User: Which surface of the target does this antibody Fv cover? The target is an amniote Rho guanine nucleotide exchange factor 17-like protein, possibly a single domain of it.

Target: MVAVGGKLWCGCQNRIVILKTSTLLQEHTFLVGQDSHRSVTCLVTSSVGIWVTLQGSAQVRLYHPASYDQLAEVDVTPPVHKMLA

Starting Fv: VH: DVQLQESGPSLVKPSQTLSLTCSVTGDSISDDYWSWIRKFPGNRLEYMGFVYLLGITNYNPSLKSRISITRDTSKNQYYLDLNSVTTEDTATYYCANLITGYWGQGTLVTVSA VL: DIVLTQSPATLSVTPGNSVSLSCRASQSFEDTLHWYQQKSHESPRLLIKYAKELMSGIPSRFSGSGSGTDFTLSINSVETEDFGMYFCQQRFSTSKTFGGGTKLEIK

Folding the sequences together gives this model.
Amino acid sequence: MVAVGGKLWCGCQNRIVILKTSTLLQEHTFLVGQDSHRSVTCLVTSSVGIWVTLQGSAQVRLYHPASYDQLAEVDVTPPVHKMLA
Amino acid sequence: DVQLQESGPSLVKPSQTLSLTCSVTGDSISDDYWSWIRKFPGNRLEYMGFVYLLGITNYNPSLKSRISITRDTSKNQYYLDLNSVTTEDTATYYCANLITGYWGQGTLVTVSA
Amino acid sequence: DIVLTQSPATLSVTPGNSVSLSCRASQSFEDTLHWYQQKSHESPRLLIKYAKELMSGIPSRFSGSGSGTDFTLSINSVETEDFGMYFCQQRFSTSKTFGGGTKLEIK
């Protein structure tokens, strides 16, 4: 999990759960990809948002830190290890 | 208050490039992603794409060979270039910030010989 | 790519009656669906975000429901100012697709 802007971003299965750090209550949840068998493996903060990876997926996804909109989807192929942004 | 205003030609000939400017006042464009959307005759909306921080862009796949969205933070403007237009590109073009929900008034662009 | 199918294409209603507008997604994405209203000669206005969250300043006669693939915008007791176009939009993917729209018109 990572802390961003007063929120905790927690990977749970193929979802991100957003908790408010001040209350620890769940504020929002959203799906990452459409395959429920692929769990979130990495969350990395950057100057442009949060990068998210799924188990066994060659795609890295960028999410806006406040709106949670998906802003990019980048293929990482083949067997280049994930590079931090 | 944030305001967005589209500007550019209202008439473009087929095969030319459609170029529009969105001027933003009341907020800096450097921190958000900024979109272009168009409405065709018959009231269908099409999301065209956005420009974001560090020049990150995303374009509608149906347009990706013809579209470019750029920004100039010093002028607080962002731009749409759509190449090789046809009469099917006739639409009302909107600039918008989807996070805040602010849209421009829209500008009708007609593609006609 | 995610396709949003709105139905009906046109809905004629007498003011005072209630209506429901449908948006169906080709892929499930829980609640990353937003509703817009566009009146004649105006820009689209965001009514509802995340399927159910009414935006500030929007009358309480508007409500949203649904999750997954089937979403509904409801208007309780339609007023004359409500006539116009209604669009759904998904923001689950980067394509941020709009539905085809429903025209709400006076009967």

Reply: It covers mainly strands, around target His28 to Leu31 and Leu62 to Glu73, plus loop residues including Gln34 and Val48. All structures and binding effects here come from a prediction model, not from experiments. HC and LC mark the binder's heavy and light chains, each numbered sequentially.

User: What does HC p.Leu53Gly do in the first round?

Reply: It is predicted to be damaging. HC Leu53 rests against target Val48, and glycine has no side chain to replace it. Neighbouring HC Leu54 also loses target Val48, suggesting a loosened hydrophobic patch. The starting design remains the parent sequence, the best so far, on which each round builds.

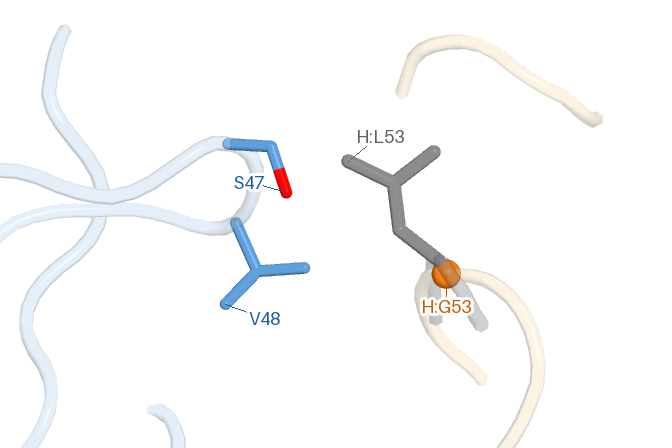
HC p.Leu53Gly, with the old residue in gray, the new in orange, and target Ser47 and Val48 in blue. Dashes in these pictures mark polar contacts in a single prediction; the description keeps to bonds found in a majority of the models.

User: And HC p.Phe50Val with HC p.Leu53Met?

Reply: Predicted binding is weaker. Methionine keeps target Val48 and adds Ser47, but the small valine cannot reach target Leu71 as the phenylalanine ring does. That gap may be the cost, though neither substitution is tested alone.

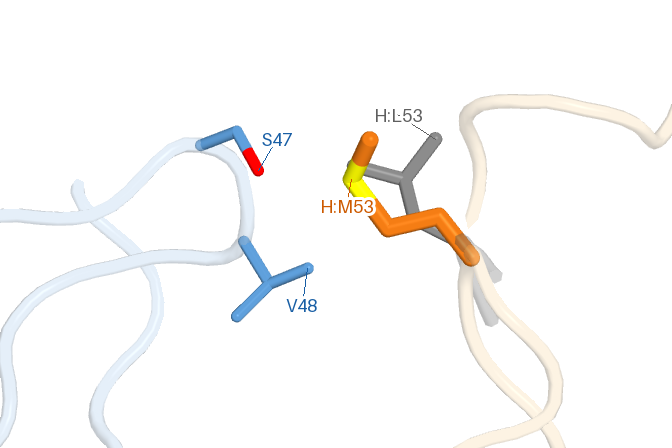
HC p.Leu53Met beside target Ser47 and Val48.

User: What about HC p.Tyr52Phe, HC p.Ile56Tyr and LC p.Lys96Gly?

Reply: The predicted effect is strongly negative. In the parent sequence, HC Tyr52 and LC Lys96 hydrogen-bond to the backbones of target Val48 and Gln70 respectively, while HC Ile56 leans on target Val48. The substitutions remove both donors and add bulk, but the complex cannot be placed reliably, so the cause is uncertain.

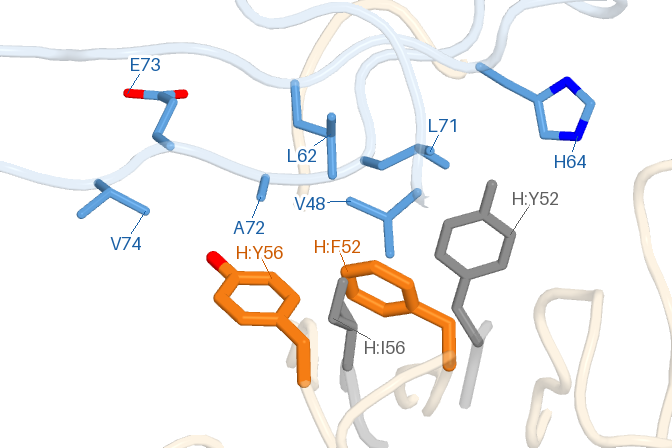
HC p.Tyr52Phe and p.Ile56Tyr near target Val48, Leu62, His64 and Leu71.

User: How do HC p.Asp32Gly, HC p.Leu54Gly and LC p.Glu30Asp fare?

Reply: Together they are predicted to be neutral, and the parent sequence stays. The glycines give up a faint contact with target His64 and a firmer one with Val48, so these appear dispensable. LC Asp30 preserves glutamate's salt bridge to target Arg15 and its contact with Leu31.

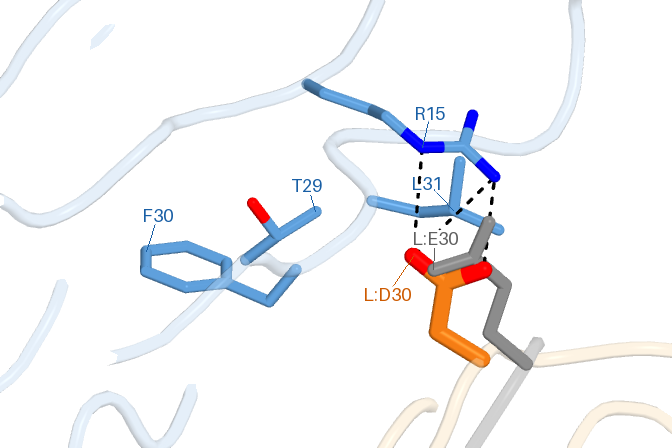
LC p.Glu30Asp with target Arg15, Thr29, Phe30 and Leu31.

User: What follows from HC p.Tyr52His, LC p.Phe92Asp and LC p.Ser93Ala?

Reply: This variant is far less likely to bind, by the model. HC Tyr52 normally meets target Val48, His64 and Leu71, LC Phe92 covers target Leu31, Gly33 and Gln34, and LC Ser93 grazes target Gln70. No dependable arrangement emerges, but more polar replacements for the two aromatics plausibly suit those partly hydrophobic patches poorly.

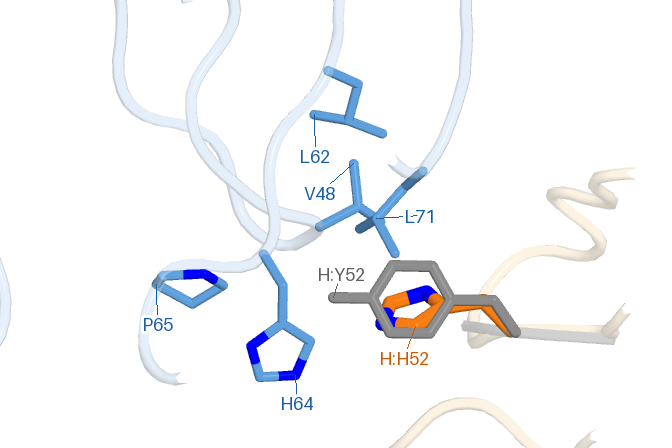
HC p.Tyr52His near target Val48, His64 and Leu71.

User: And HC p.Leu53Pro with HC p.Ile56Lys?

Reply: The pair is predicted to be deleterious. Both original side chains sit against target Val48, which their replacements only brush. Hydrogen bonds from HC Tyr52 to target Val48 and HC Tyr33 to target Asp69 disappear, with HC Tyr33 bonding to the Val48 backbone instead. Proline's rigidity or lysine's charge may shift the fit.

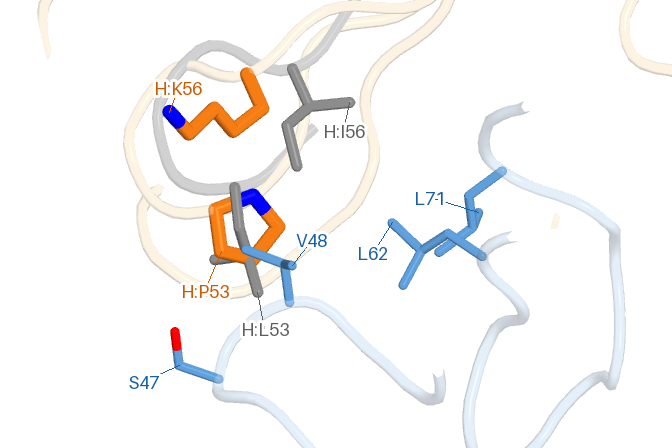
HC p.Leu53Pro and p.Ile56Lys around target Ser47, Val48, Leu62 and Leu71.

User: What happens with HC p.Tyr52Trp and LC p.Phe92Trp?

Reply: Predicted binding weakens. HC Trp52 still touches target Val48 but lacks tyrosine's hydrogen bond and its reach to His64 and Leu71. LC Trp92 gains a bond to the target Leu31 backbone while losing Gly33. At least one larger ring apparently fits less well.

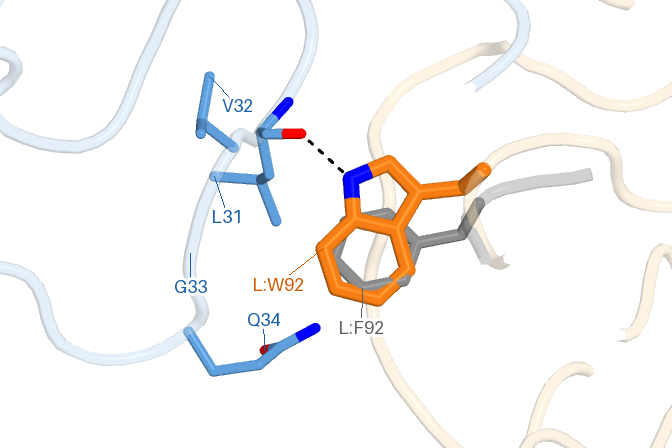
LC p.Phe92Trp alongside target Leu31 to Gln34.

User: How about HC p.Tyr52Asp, LC p.Asp31Val and LC p.Tyr50Ile?

Reply: They are predicted to be severely damaging. HC Asp52 hardly reaches target Val48. LC Ile50 contacts target His28, Ser67 and Tyr68 but cannot make tyrosine's hydrogen bond to the Ser67 backbone, while LC Val31 stays peripheral, like the aspartate. HC Tyr33 also loses target Asp69. Removing both tyrosines is a likely explanation.

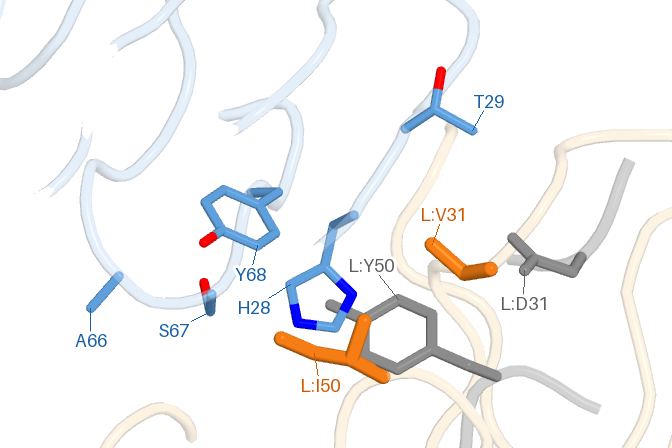
LC p.Tyr50Ile and p.Asp31Val near target His28, Thr29, Ser67 and Tyr68.

User: What of HC p.Tyr33Arg, LC p.Ser28Trp and LC p.Arg91Lys?

Reply: The predicted effect is negative. HC Arg33 retains tyrosine's neighbours and forms a salt bridge with target Asp69, and LC Trp28 settles against target Leu31. However, LC Lys91 loses arginine's salt bridge to that same aspartate, and HC Ile99 leaves target His64 and Ser67. The gains seemingly fail to cover the losses.

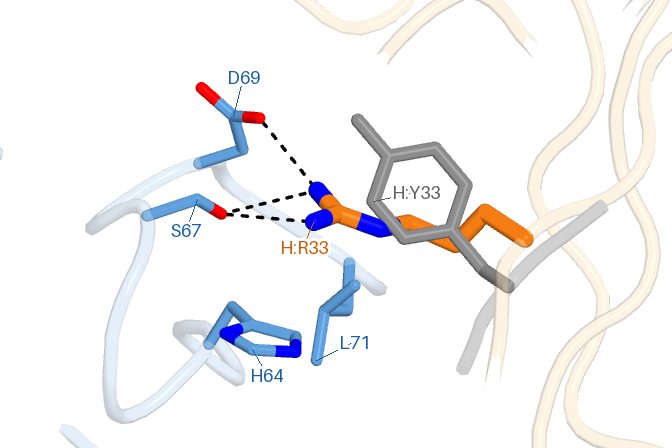
HC p.Tyr33Arg with target His64, Ser67, Asp69 and Leu71.

User: And HC p.Leu54Val with LC p.Glu30Ile?

Reply: These are predicted to be tolerated, with no real change, and are not kept. The shorter valine only skims target Val48. Isoleucine trades the salt bridge to target Arg15 for contact along Thr29, Phe30 and Leu31, suggesting that this charge pair is replaceable.

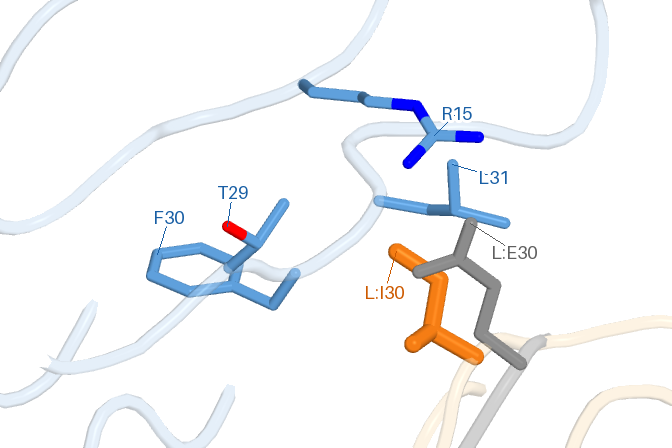
LC p.Glu30Ile beside target Arg15 and Thr29 to Leu31.

User: What do HC p.Phe50Val, LC p.Tyr50Thr and LC p.Ser93Thr give?

Reply: Predicted binding is much weaker. The rings that meet target Leu71 and His28 are removed, along with the hydroxyl that bonds to target Ser67, whereas LC Ser93 has little contact to lose. The missing aromatics are plausible causes, but the modelled complex is too uncertain to show new contacts.

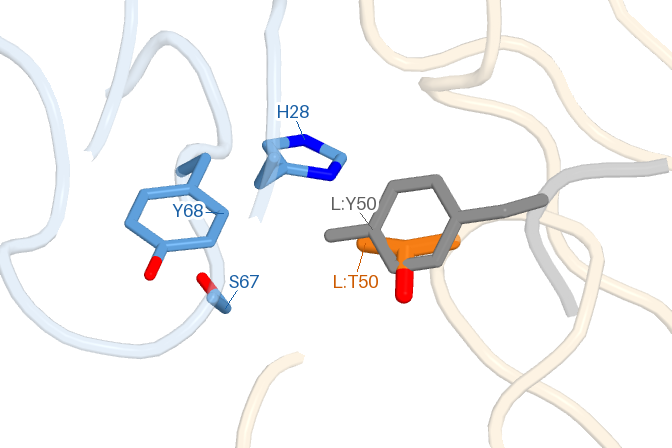
LC p.Tyr50Thr near target His28, Ser67 and Tyr68.

User: How about LC p.Glu30Asp with LC p.Thr32Lys?

Reply: The pair is predicted to be advantageous and enters the parent sequence. LC Thr32 has no stable target contact, whereas the longer lysine lies against target Phe30, Tyr68 and Asp69 and hydrogen-bonds to the Tyr68 backbone. LC Asp30 gives up target Arg15, meets Phe30 and bonds to the Leu31 backbone. Since this aspartate also appears in a neutral round, lysine may be the main contributor, but it is not tested alone.

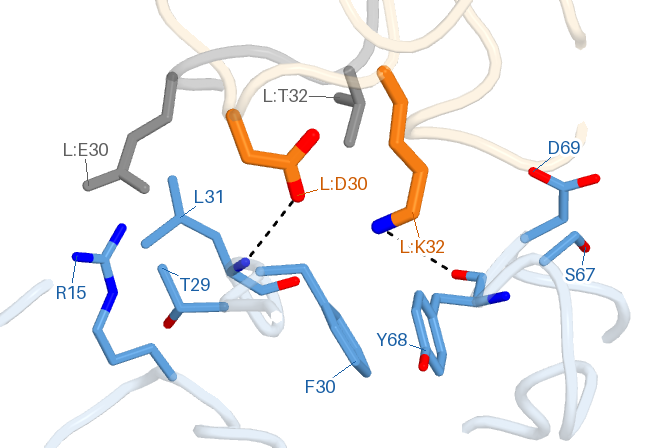
LC p.Glu30Asp and p.Thr32Lys among target Arg15, Phe30, Leu31, Tyr68 and Asp69.

User: From there, what do LC p.Asp30Phe and LC p.Tyr50His do?

Reply: They make the Fv less likely to bind, by the model, and are dropped. LC His50 preserves tyrosine's contacts with target His28 and Ser67. LC Phe30 touches only target Thr29, abandoning target Phe30 and the Leu31 backbone bond, which is the more visible explanation.

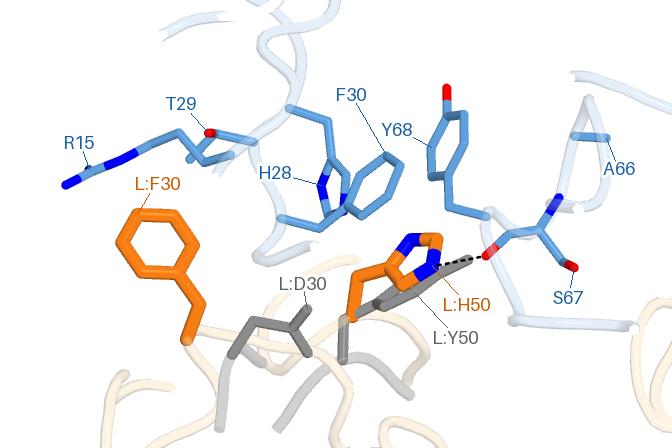
LC p.Tyr50His and p.Asp30Phe near target His28, Thr29, Phe30 and Ser67.

User: And HC p.Leu53Gly, HC p.Ile99Ala and LC p.Lys96His?

Reply: The predicted effect is positive, so all three join the parent sequence. LC His96 keeps lysine's bond to the target Gln70 backbone. Contact fades between HC Gly53 and target Val48, and between HC Ala99 and target His64 and Ser67, so the contacts do not explain the gain. The glycine alone is predicted to be damaging in the starting design; here its cost may be offset or absent.

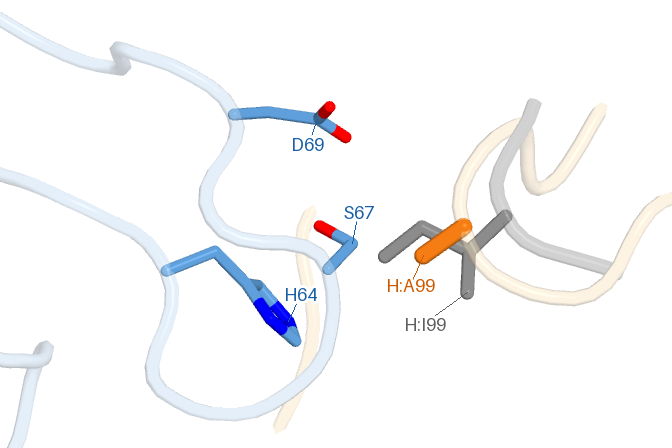
HC p.Ile99Ala beside target His64, Ser67 and Asp69.

User: What does HC p.Gly101Glu do?

Reply: It is predicted to be beneficial and is carried forward. Neither residue makes lasting contact with the target, so the effect is presumably indirect. Elsewhere, LC Thr94 exchanges close packing with target Gln70 and Ala72 for a hydrogen bond to Gln70, though the connection is unclear.

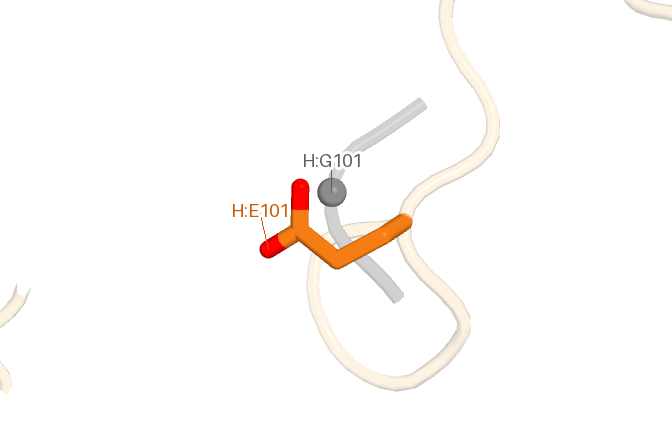
HC p.Gly101Glu, with no target residue near enough to draw.

User: Which design is best overall?

Reply: The one carrying HC p.Leu53Gly, p.Ile99Ala and p.Gly101Glu with LC p.Glu30Asp, p.Thr32Lys and p.Lys96His. Its predicted binding is much stronger than the starting design's, and its interface is modelled with confidence.

Final Fv: VH: DVQLQESGPSLVKPSQTLSLTCSVTGDSISDDYWSWIRKFPGNRLEYMGFVYGLGITNYNPSLKSRISITRDTSKNQYYLDLNSVTTEDTATYYCANLATEYWGQGTLVTVSA VL: DIVLTQSPATLSVTPGNSVSLSCRASQSFDDKLHWYQQKSHESPRLLIKYAKELMSGIPSRFSGSGSGTDFTLSINSVETEDFGMYFCQQRFSTSHTFGGGTKLEIK

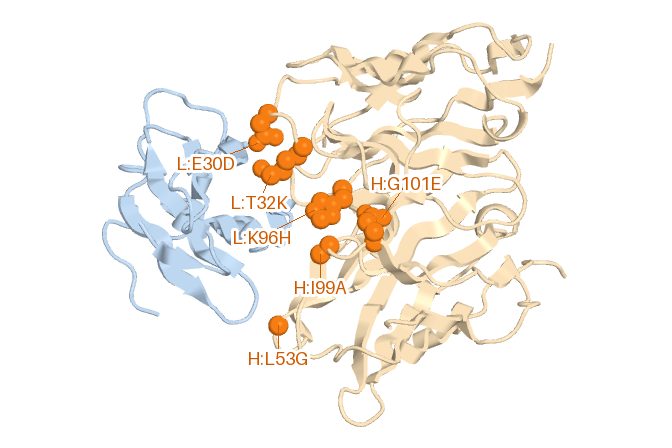
The final complex, with the target pale blue, the binder pale orange and side chains that differ from the start as orange spheres.

User: So what does this target want from a binder?

Reply: The predictions favor aromatics across its strands and adjoining loops: HC Tyr33 at target His64, Asp69 and Leu71, HC Phe50 at target Leu71, HC Tyr52 at target Val48, LC Tyr50 at target His28, and LC Phe92 at target Leu31. They also favor LC Arg91 paired with target Asp69, a long lysine at LC 32 reaching target Phe30 and Tyr68, and side chains that hydrogen-bond to the target backbone, such as LC Asp30 and LC His96. Glutamate is preferred to glycine at HC 101, while HC 54 and HC 99 can be small.

They disfavor shrinking those aromatics, making them charged, or enlarging HC Tyr52 and LC Phe92 together to tryptophan. Every variant replacing HC Tyr52 or HC Phe50 has weaker predicted binding, although those substitutions always come with others, so their individual roles remain inferences.